Scientist: The binder covers the face and edge of a beta sheet on Preprotein translocase subunit SecB from Sphaerisporangium, along with part of a nearby helix.

The target is: MTTGKEPPGAVDALVERISDRVELQDITPVAFSAERLKPGDGVELKMALASAAATADGSLSYKFDLTGRVLDGDDESIVTFSVSMVVTYVPRDPDHEALTEDTSALKVFGEQVAWVEVYPYLREAVQAVLGRLRIHAFQLPMLRPASGLEADVTG

The starting design, a 94-residue minibinder, is: MKELKEKYRKELIKILKEKYGIEVKPSNESIPDNWIHIRVEKDGEEISISVDLIRGLVWISKEGKSIILLQEKPETLEEIKKTFIKYLDEVLKQ

This is the structural model for those sequences.
């Protein structure tokens, strides 16, 4: 049985193994923008998420790119925006070697830990960029742990 | 840092145009001085490219993807360019 399907306990073990070796160093904004395309208050928010992870020198970083559109009652975009942030983890033991975990473990850690940690910062950033355009009616939805990166949030 | 950022950014834009046929339009994004951040579209999909000039790390992301980029710390512009091409090719395959 080398099919690679993990039982639920194995996923928790992979996340715990990485969590035991690293600690959160920072959450860093990388880029953000917002543009009003036409007047209006908007009635709907649609969003999309892209992510990537990187390791180097023992550190582990996750970049999250959130883009969105505010739509009016005619389903036309009145505002577009983007927010990009990086979550960086460093080794708890400075003498520890670089992380060499397989891709599955790094992906699960990103979905279950890094995304959860960045989400409040993304929520604040979206409110800030939309607020500069005087749009106050939208917030990111409640984060659900089992579906954090599955994109139901994109609507 | 500003001079290094401009040099590296120009090289990445050149690669995008010459190797991939991707034009980069001017951007109004607010980007810190130690970062390069480029957003482009290919085949209807938005691709985000970032370089952390302090750590020397390269990120490439595409909507709906969770991509793992395992890299040795690039020490030179040529290493950053090689990393960039490798990862962009991987992203575009998907």
């Amino acid at each position: 049985m080398t099919t690679g399907k993990e039982p639920p306990g194995a996923v928790d073990a992979l996340v715990e193994r990485i969590s035991d070796r690293v600690e959160l160093q920072d959450i860093t904004p990388v880029a953000f923008s917002a543009e009003r395309l036409k007047p209006g208050d908007g009635v709907e928010l649609k969003m999309a998420l892209a992510s990537a992870a990187a390791t180097a020198d023992g550190s582990l970083s996750y970049k999250f790119d959130l883009t969105g559109r505010v739509l009016d009652g005619d389903d036309e975009s009145i505002v577009t925006f983007s927010v990009s942030m990086v979550v960086t983890y460093v080794p708890r033991d400075p003498d520890h070697e670089a992380l060499t975990e397989d891709t599955s473990a790094l992906k699960v850690f990103g979905e279950q830990v890094a995304w959860v940690e960045v989400y409040p910062y993304l929520r604040e950033a979206v409110q800030a960029v939309l607020g500069r355009l005087r749009i106050h009616a939208f917030q990111l939805p409640m984060l659900r742990p089992a579906s954090g990166l599955e994109a139901d949030v994109t609507g | 840092m500003k001079e290094l950022k401009e040099k590296y950014r120009k090289e990445l834009i050149k690669i995008l145009k010459e190797k991939y046929g991707i034009e980069v339009k001017p951007s109004n994004e607010s980007i810190p001085d130690n970062w390069i951040h480029i957003r482009v579209e290919k085949d209807g999909e938005e691709i985000s490219i970032s370089v952390d000039l302090i750590r020397g790390l390269v990120w490439i992301s595409k909507e709906g993807k969770s991509i793992i980029l395992l890299q040795e710390k690039p020490e030179t512009l040529e290493e950053i360019k090689k990393t960039f091409i490798k990862y962009l090719d991987e992203v575009l395959k998907q």

Colleague: All structures and changes in binding here are computed predictions, unconfirmed by measurement. Each trial alters the reference, the best binder so far. Substituted residues are always the binder's, and their partners are the target's.

Scientist: The first trial puts leucine in place of Ile31, tryptophan in place of Glu63 and methionine in place of Ser66. Ile31 grazes target Val30 and Ala31, Glu63 rests on Ala48, and Ser66 on Lys107. Does predicted affinity go up or down?

Colleague: Down. The variant has no reliable placement on the target, so contacts cannot explain the loss.

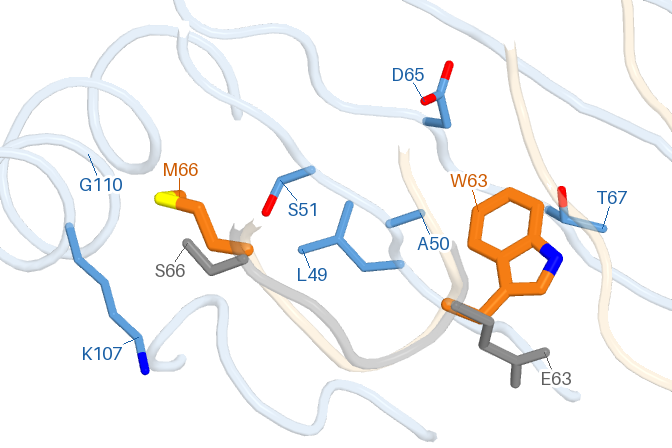
Methionine replacing Ser66 and tryptophan replacing Glu63 near target Leu49, Ala50 and Lys107, with old side chains gray, new ones orange and target residues blue. Here and below, any dashes link polar atoms that lie close in one sampled model; the discussion ignores those that don't recur across predictions.

Scientist: Take methionine in place of both Trp35 and His37, and serine in place of Ile68. In strand 1, Trp35 covers target Val30 and Val86, and His37 covers Val30 and Ala31. Ile68 meets the helix at Thr103, Leu106 and Lys107. Predicted gain, loss or no change?

Colleague: Loss, with the binding position again uncertain. Removing two rings and a nonpolar side chain may cost too much packing.

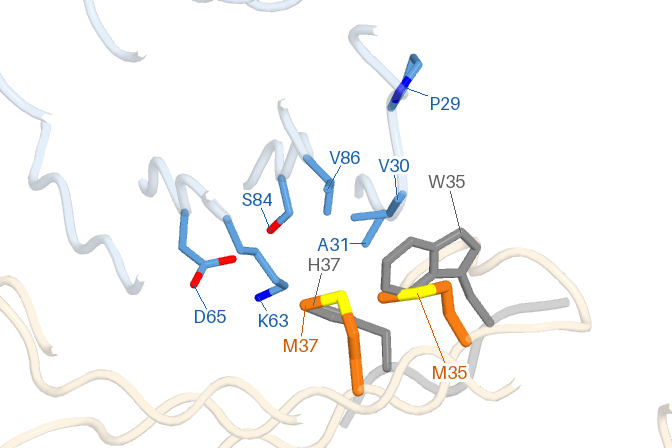
Methionines replacing Trp35 and His37 near target Val30, Ala31 and Val86.

Scientist: Next comes arginine in place of Trp59, tyrosine in place of Lys62 and histidine in place of Leu70. Trp59 spans target Ala52, Ala54, Ser61, Lys63 and Val86. Lys62 skims Ala50, and Leu70 skims Thr55 and Leu106. Is modelled recognition compromised?

Colleague: Yes, severely, and no dependable complex emerges. Arginine may be ill suited to a largely nonpolar patch beside a lysine, though its effect isn't isolated.

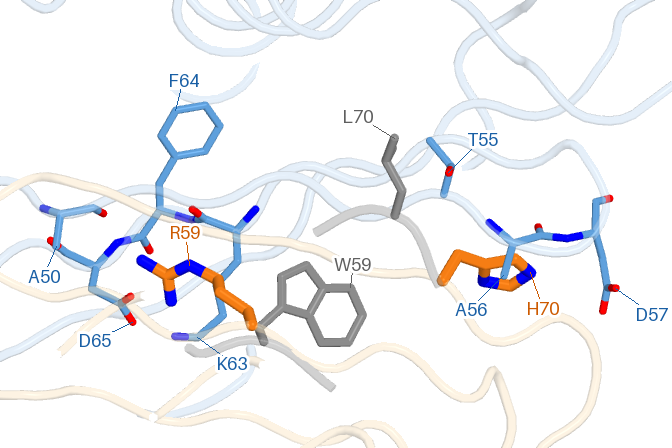
Arginine replacing Trp59 and histidine replacing Leu70, overlaid on the reference's pose, near target Thr55 and Lys63.

Scientist: Consider glutamine in place of Ser61, tyrosine in place of Gly64 and histidine in place of Lys65. Ser61 touches target Ala50 and Ser51 and hydrogen-bonds to Lys63 and Asp65. The other two pair backbones with Leu49 and Ser51. Is binding predicted to strengthen, weaken or hold?

Colleague: Weaken. Glutamine bonds to target Ala50 and Lys63, and histidine keeps its pairing, but tyrosine trades the Leu49 bond for contact with Ala48. Binder His37 also leaves Val30. The loop may need glycine's flexibility.

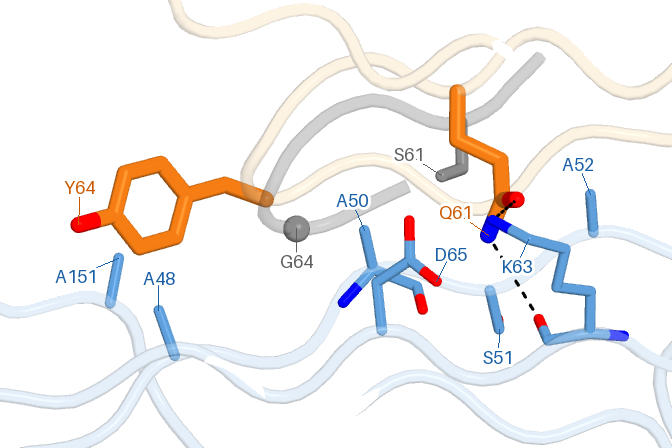
Glutamine replacing Ser61 and tyrosine replacing Gly64 near target Ala48, Ala50 and Lys63.

Scientist: I'd welcome your opinion on isoleucine in place of Glu63, against target Ala48, with valine in place of Ile68, against the helix. Does expected affinity move up or down?

Colleague: Up, so this becomes the reference. Ile63 makes only light contacts, while Val68 keeps the helix contacts and adds target Ala53. Binder Leu70 also reaches Glu101. Valine may fit better between sheet and helix, but either substitution could be responsible.

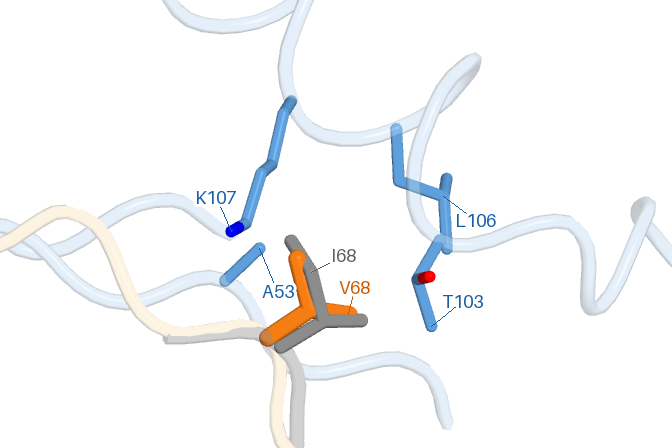
Valine replacing Ile68 beside target Ala53, Thr103, Leu106 and Lys107.

Scientist: Now take aspartate in place of Ser50, glutamate in place of Arg55 and arginine in place of Glu72. Ser50 hydrogen-bonds to target Lys63, Arg55 now bonds to Thr88, and Glu72 has no steady partner. Gain, loss or no change in the prediction?

Colleague: A large loss, and the binder shifts. Asp50 forms a salt bridge with target Lys63 but sits near Asp65, and neither other new residue finds a lasting partner. Repulsion and the lost arginine bond probably outweigh the bridge.

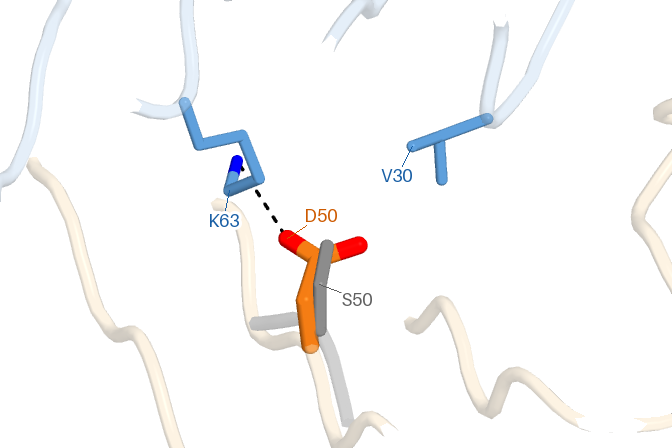
Aspartate replacing Ser50 near target Val30 and Lys63.

Scientist: Glu29, in a loop, touches target Ser33 and hydrogen-bonds to Ser82. Does glutamine in place of Glu29, with alanine in place of Arg55, Thr88's partner, compromise predicted recognition?

Colleague: Yes. Gln29 still touches Ser33, but both hydrogen bonds disappear. That plausibly costs more than binder Lys73 gains by bridging to target Asp57.

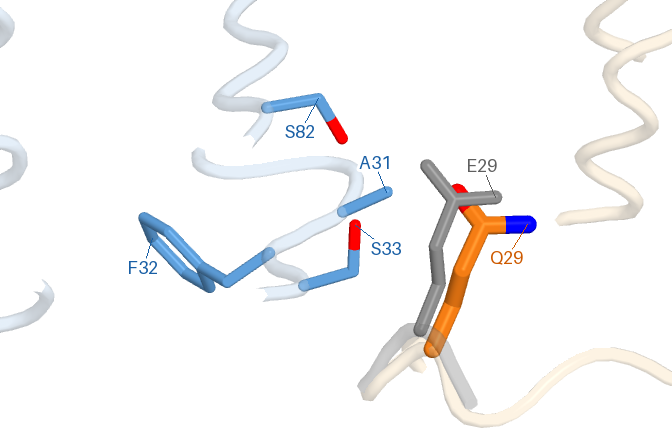
Glutamine replacing Glu29 near target Ser33 and Ser82.

Scientist: What is your estimate for aspartate in place of Glu29, leucine in place of Val68 and isoleucine in place of Leu70? Glu29 bonds to target Ser82, Val68 sits between Ala53 and the helix, and Leu70 contacts Thr55 and Glu101.

Colleague: Binding is preserved, by this estimate, and the reference stays. Asp29 and binder Arg39 bond to target Ser33, perhaps offsetting Leu68's loss of Leu106 and Lys107 and Ile70's loss of Glu101.

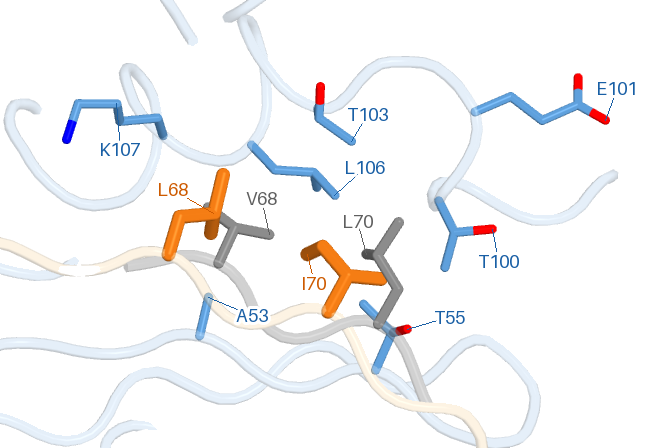
Leucine replacing Val68 and isoleucine replacing Leu70 near target Ala53, Thr55 and Thr103.

Scientist: How about tyrosine in place of Trp59, alanine in place of Ile63 and aspartate in place of Ile67? Trp59 covers the sheet's face, Ile63 brushes the target around Leu49, and Ile67 pairs backbones with Ser51 and Ala53. Is predicted affinity up or down?

Colleague: Neither, it seems. Tyrosine covers less but retains target Ala52, Ala54, Ser61 and Lys63, so a smaller ring may suffice. Ala63 makes faint contact, and Asp67 keeps both backbone bonds.

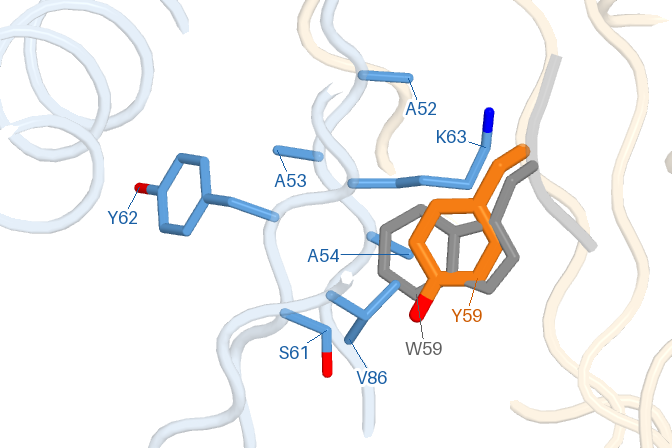
Tyrosine replacing Trp59 over target Ala52, Ala54, Ser61 and Lys63.

Scientist: Leu69, in strand 4, pairs backbones with target Ala53. Is gain, loss or no change expected from phenylalanine in place of Leu69?

Colleague: No change. The same bond remains, and the ring finds no new partner, which probably explains it.

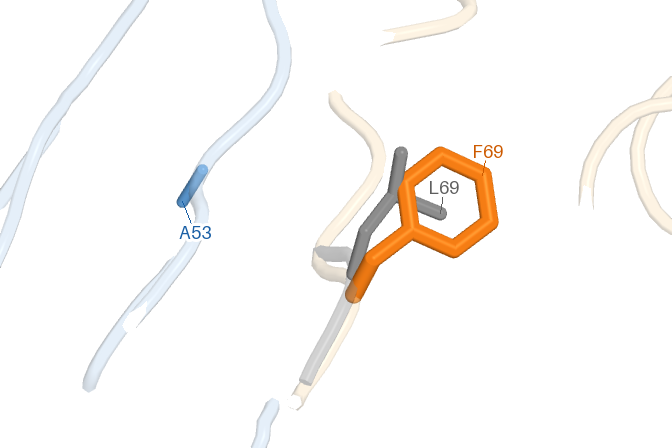
Phenylalanine replacing Leu69 beside target Ala53.

Scientist: Ser48, in strand 2, hydrogen-bonds to target Lys63 and Asp65, and Arg55 to Thr88. Does glycine in place of Ser48, with glutamate in place of Arg55, compromise modelled recognition?

Colleague: Yes. Glycine has no hydroxyl to offer the charged pair, and Glu55 has no stable contact. Either missing link could explain it.

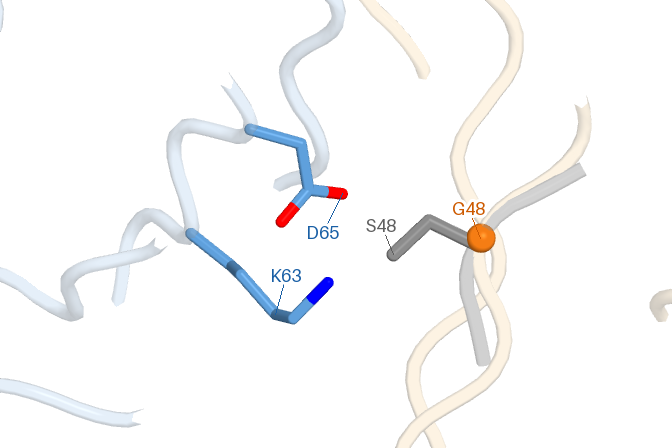
Glycine replacing Ser48 near target Lys63 and Asp65.

Scientist: Ser30, in a loop, makes a backbone bond with target Phe32. By your estimate, does tryptophan in place of Ser30 strengthen, weaken or preserve binding?

Colleague: It is predicted to strengthen it, and is carried forward. The bond survives, and the ring lies against target Pro29 and Phe32, probably burying more nonpolar surface.

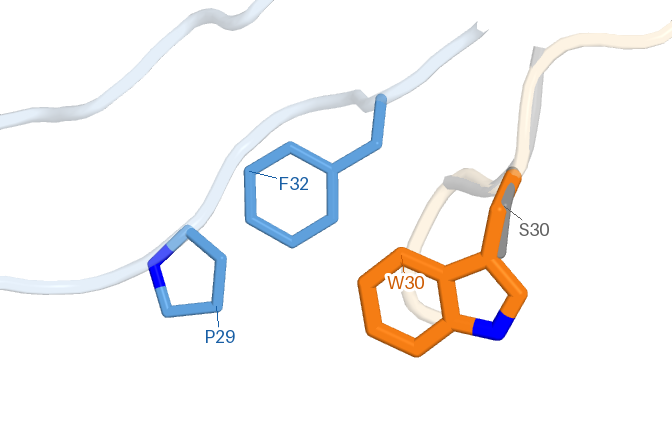
Tryptophan replacing Ser30 against target Pro29 and Phe32.

Scientist: Take glutamine in place of Ser61 and tyrosine in place of both Lys65 and Lys73. Ser61 bonds to target Asp65, Lys65 pairs backbones with Ser51, and Lys73 now only grazes Ala56 and Asp57. Up or down for computed affinity?

Colleague: Neither direction. Glutamine again bonds to target Ala50 and Lys63, and Tyr73 settles against Ala56 and Asp57. However, Tyr65 loses the pairing, and binder Glu29 and Leu70 each lose a partner. These effects may cancel, and the reference stays.

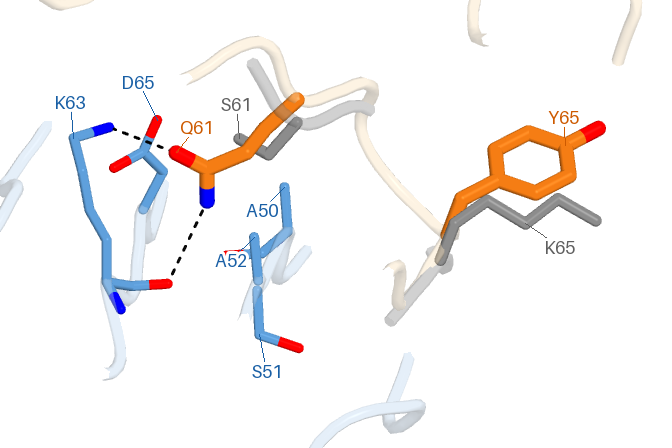
Glutamine replacing Ser61 and tyrosine replacing Lys65 near target Ala50, Ser51 and Lys63.

Scientist: Trp35 covers target Val30 and Val86. Predicted gain, loss or no change from phenylalanine in place of Trp35?

Colleague: Gain, giving a new reference. Phenylalanine keeps only Val30, and binder Trp59 loses target Tyr62, so the contacts don't explain it. The smaller ring may simply sit more comfortably.

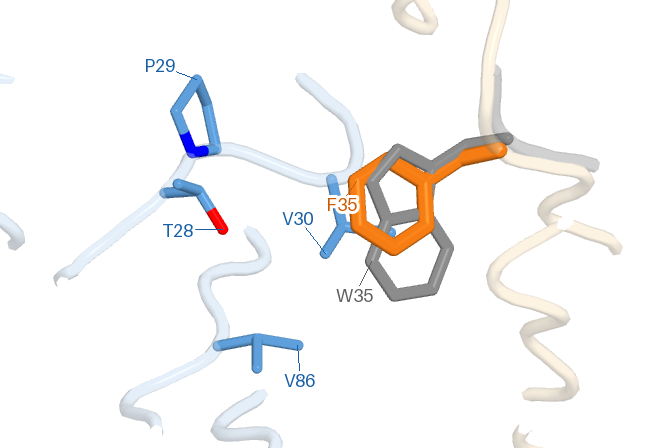
Phenylalanine replacing Trp35 near target Val30 and Val86.

Scientist: Consider serine in place of Ile67, phenylalanine in place of Leu69 and arginine in place of Lys73. Ile67 pairs with target Ser51 and Ala53, Leu69 with Ala53, and Lys73 grazes Ala56 and Asp57. Is predicted recognition compromised?

Colleague: No, it improves, and all three are kept. Ser67 retains its pairing, Phe69 adds a backbone bond to target Thr55, and Arg73 forms a salt bridge with Asp57, though binder Ser61 and Ser66 each lose a hydrogen bond. Phenylalanine alone changed nothing earlier, so the gain probably needs at least one companion.

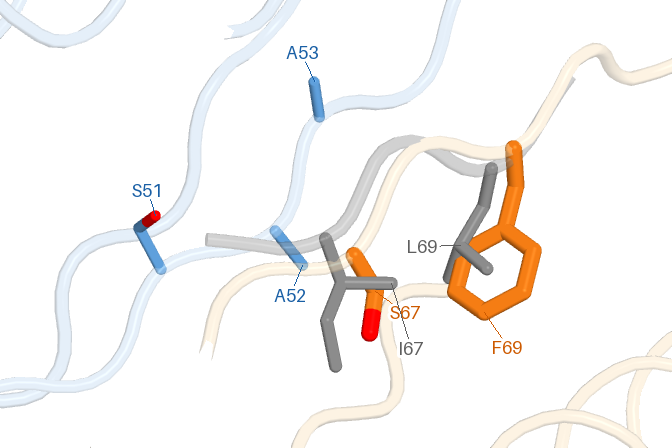
Serine replacing Ile67 and phenylalanine replacing Leu69 along target Ser51, Ala52 and Ala53.

Scientist: Phe35 rests on target Val30. Would you estimate that alanine in place of Phe35 strengthens, weakens or preserves binding?

Colleague: It weakens it greatly, by this estimate. Alanine scarcely reaches Val30, probably leaving that nonpolar spot uncovered.

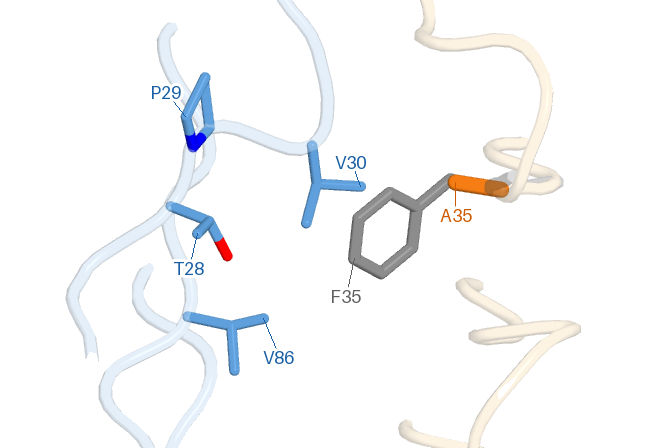
Alanine replacing Phe35 near target Val30 and Val86.

Scientist: And lysine in place of Phe35, over target Val30, with leucine in place of Ser67, which pairs with Ser51 and Ala53? Does expected affinity rise or fall?

Colleague: It falls sharply, although lysine reaches Val30 and leucine keeps the pairing and adds Ala52. Contacts alone don't explain that. A flexible, charged chain may be a poor stand-in for the ring, but leucine could contribute.

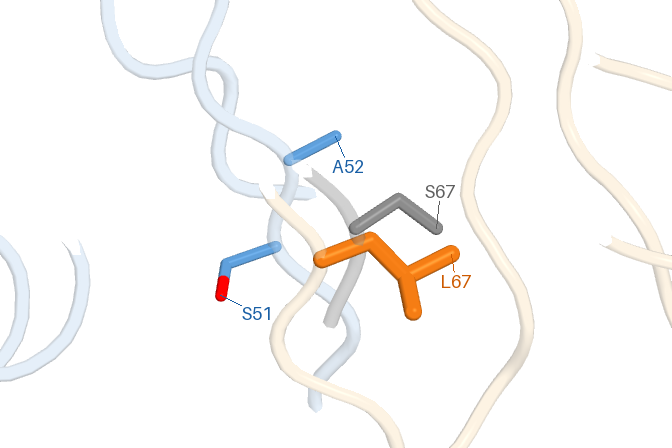
Leucine replacing Ser67 beside target Ser51 and Ala52.

Scientist: Take serine in place of His37, proline in place of Arg55 and leucine in place of Lys62. His37 covers target Val30 and Ala31, and Lys62 skims Ala50. Arg55 now bonds to Gln25, bridges to Asp26 and touches Thr88. Predicted gain, loss or no change?

Colleague: A large loss. Serine only brushes Ala31, proline has no steady partner, and leucine still skims Ala50. Binder Trp30, Ile31 and Trp59 also lose contacts. Removing both the ring and the arginine probably loosens the wider interface.

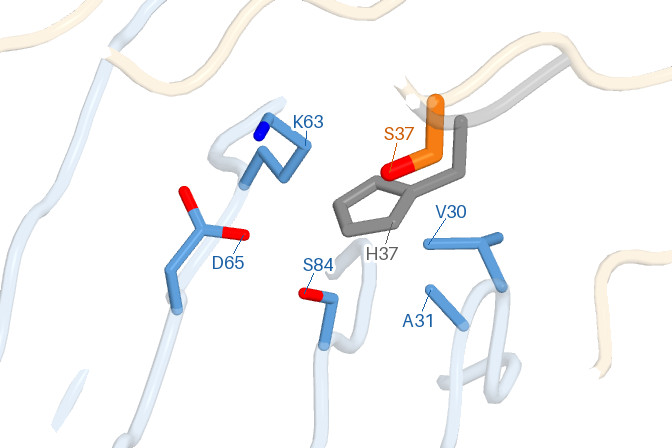
Serine replacing His37 near target Val30 and Ala31.

Scientist: Which design comes out best overall?

Colleague: The one carrying Trp30, Phe35, Ile63, Ser67, Val68, Phe69 and Arg73. It is predicted to bind far better than the start, with a confidently modelled interface.

Its sequence is: MKELKEKYRKELIKILKEKYGIEVKPSNEWIPDNFIHIRVEKDGEEISISVDLIRGLVWISKIGKSSVFLQERPETLEEIKKTFIKYLDEVLKQ

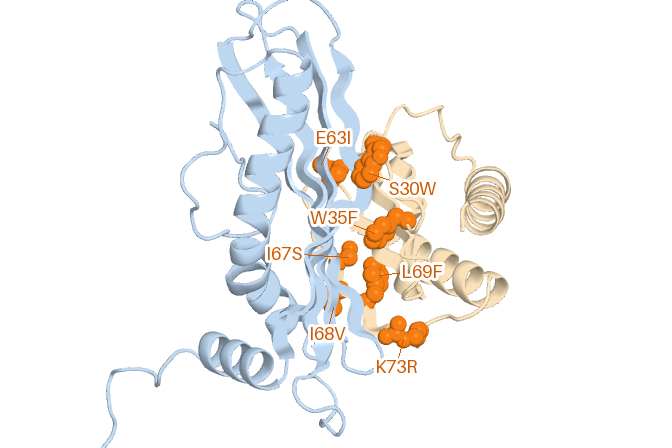
The whole final complex, with the target pale blue, the binder pale orange and side chains that differ from the start as orange spheres.

Scientist: So what does this target want from a binder?

Colleague: The predictions favor backbone pairing from binder Gly64 to Gln71 along the target's edge strand, Leu49 to Thr55, with rings covering the sheet's face. That means Trp30 on target Pro29 and Phe32, Phe35 and His37 over Val30, and tryptophan or perhaps tyrosine at binder position 59. Trp30 and Phe35 have the clearest support, since each improves the prediction alone.

Less directly, they favor nonpolar Val68 against the target helix, small hydroxyls at binder positions 48 and 50 by target Lys63, and arginines at 55 and 73 facing target Asp26 and Asp57. Avoid alanine at binder position 35. Be wary of positive charge at 35 or 59, negative charge at 50, bulk at 64 and any replacement of Arg55, though those warnings all come from combined substitutions.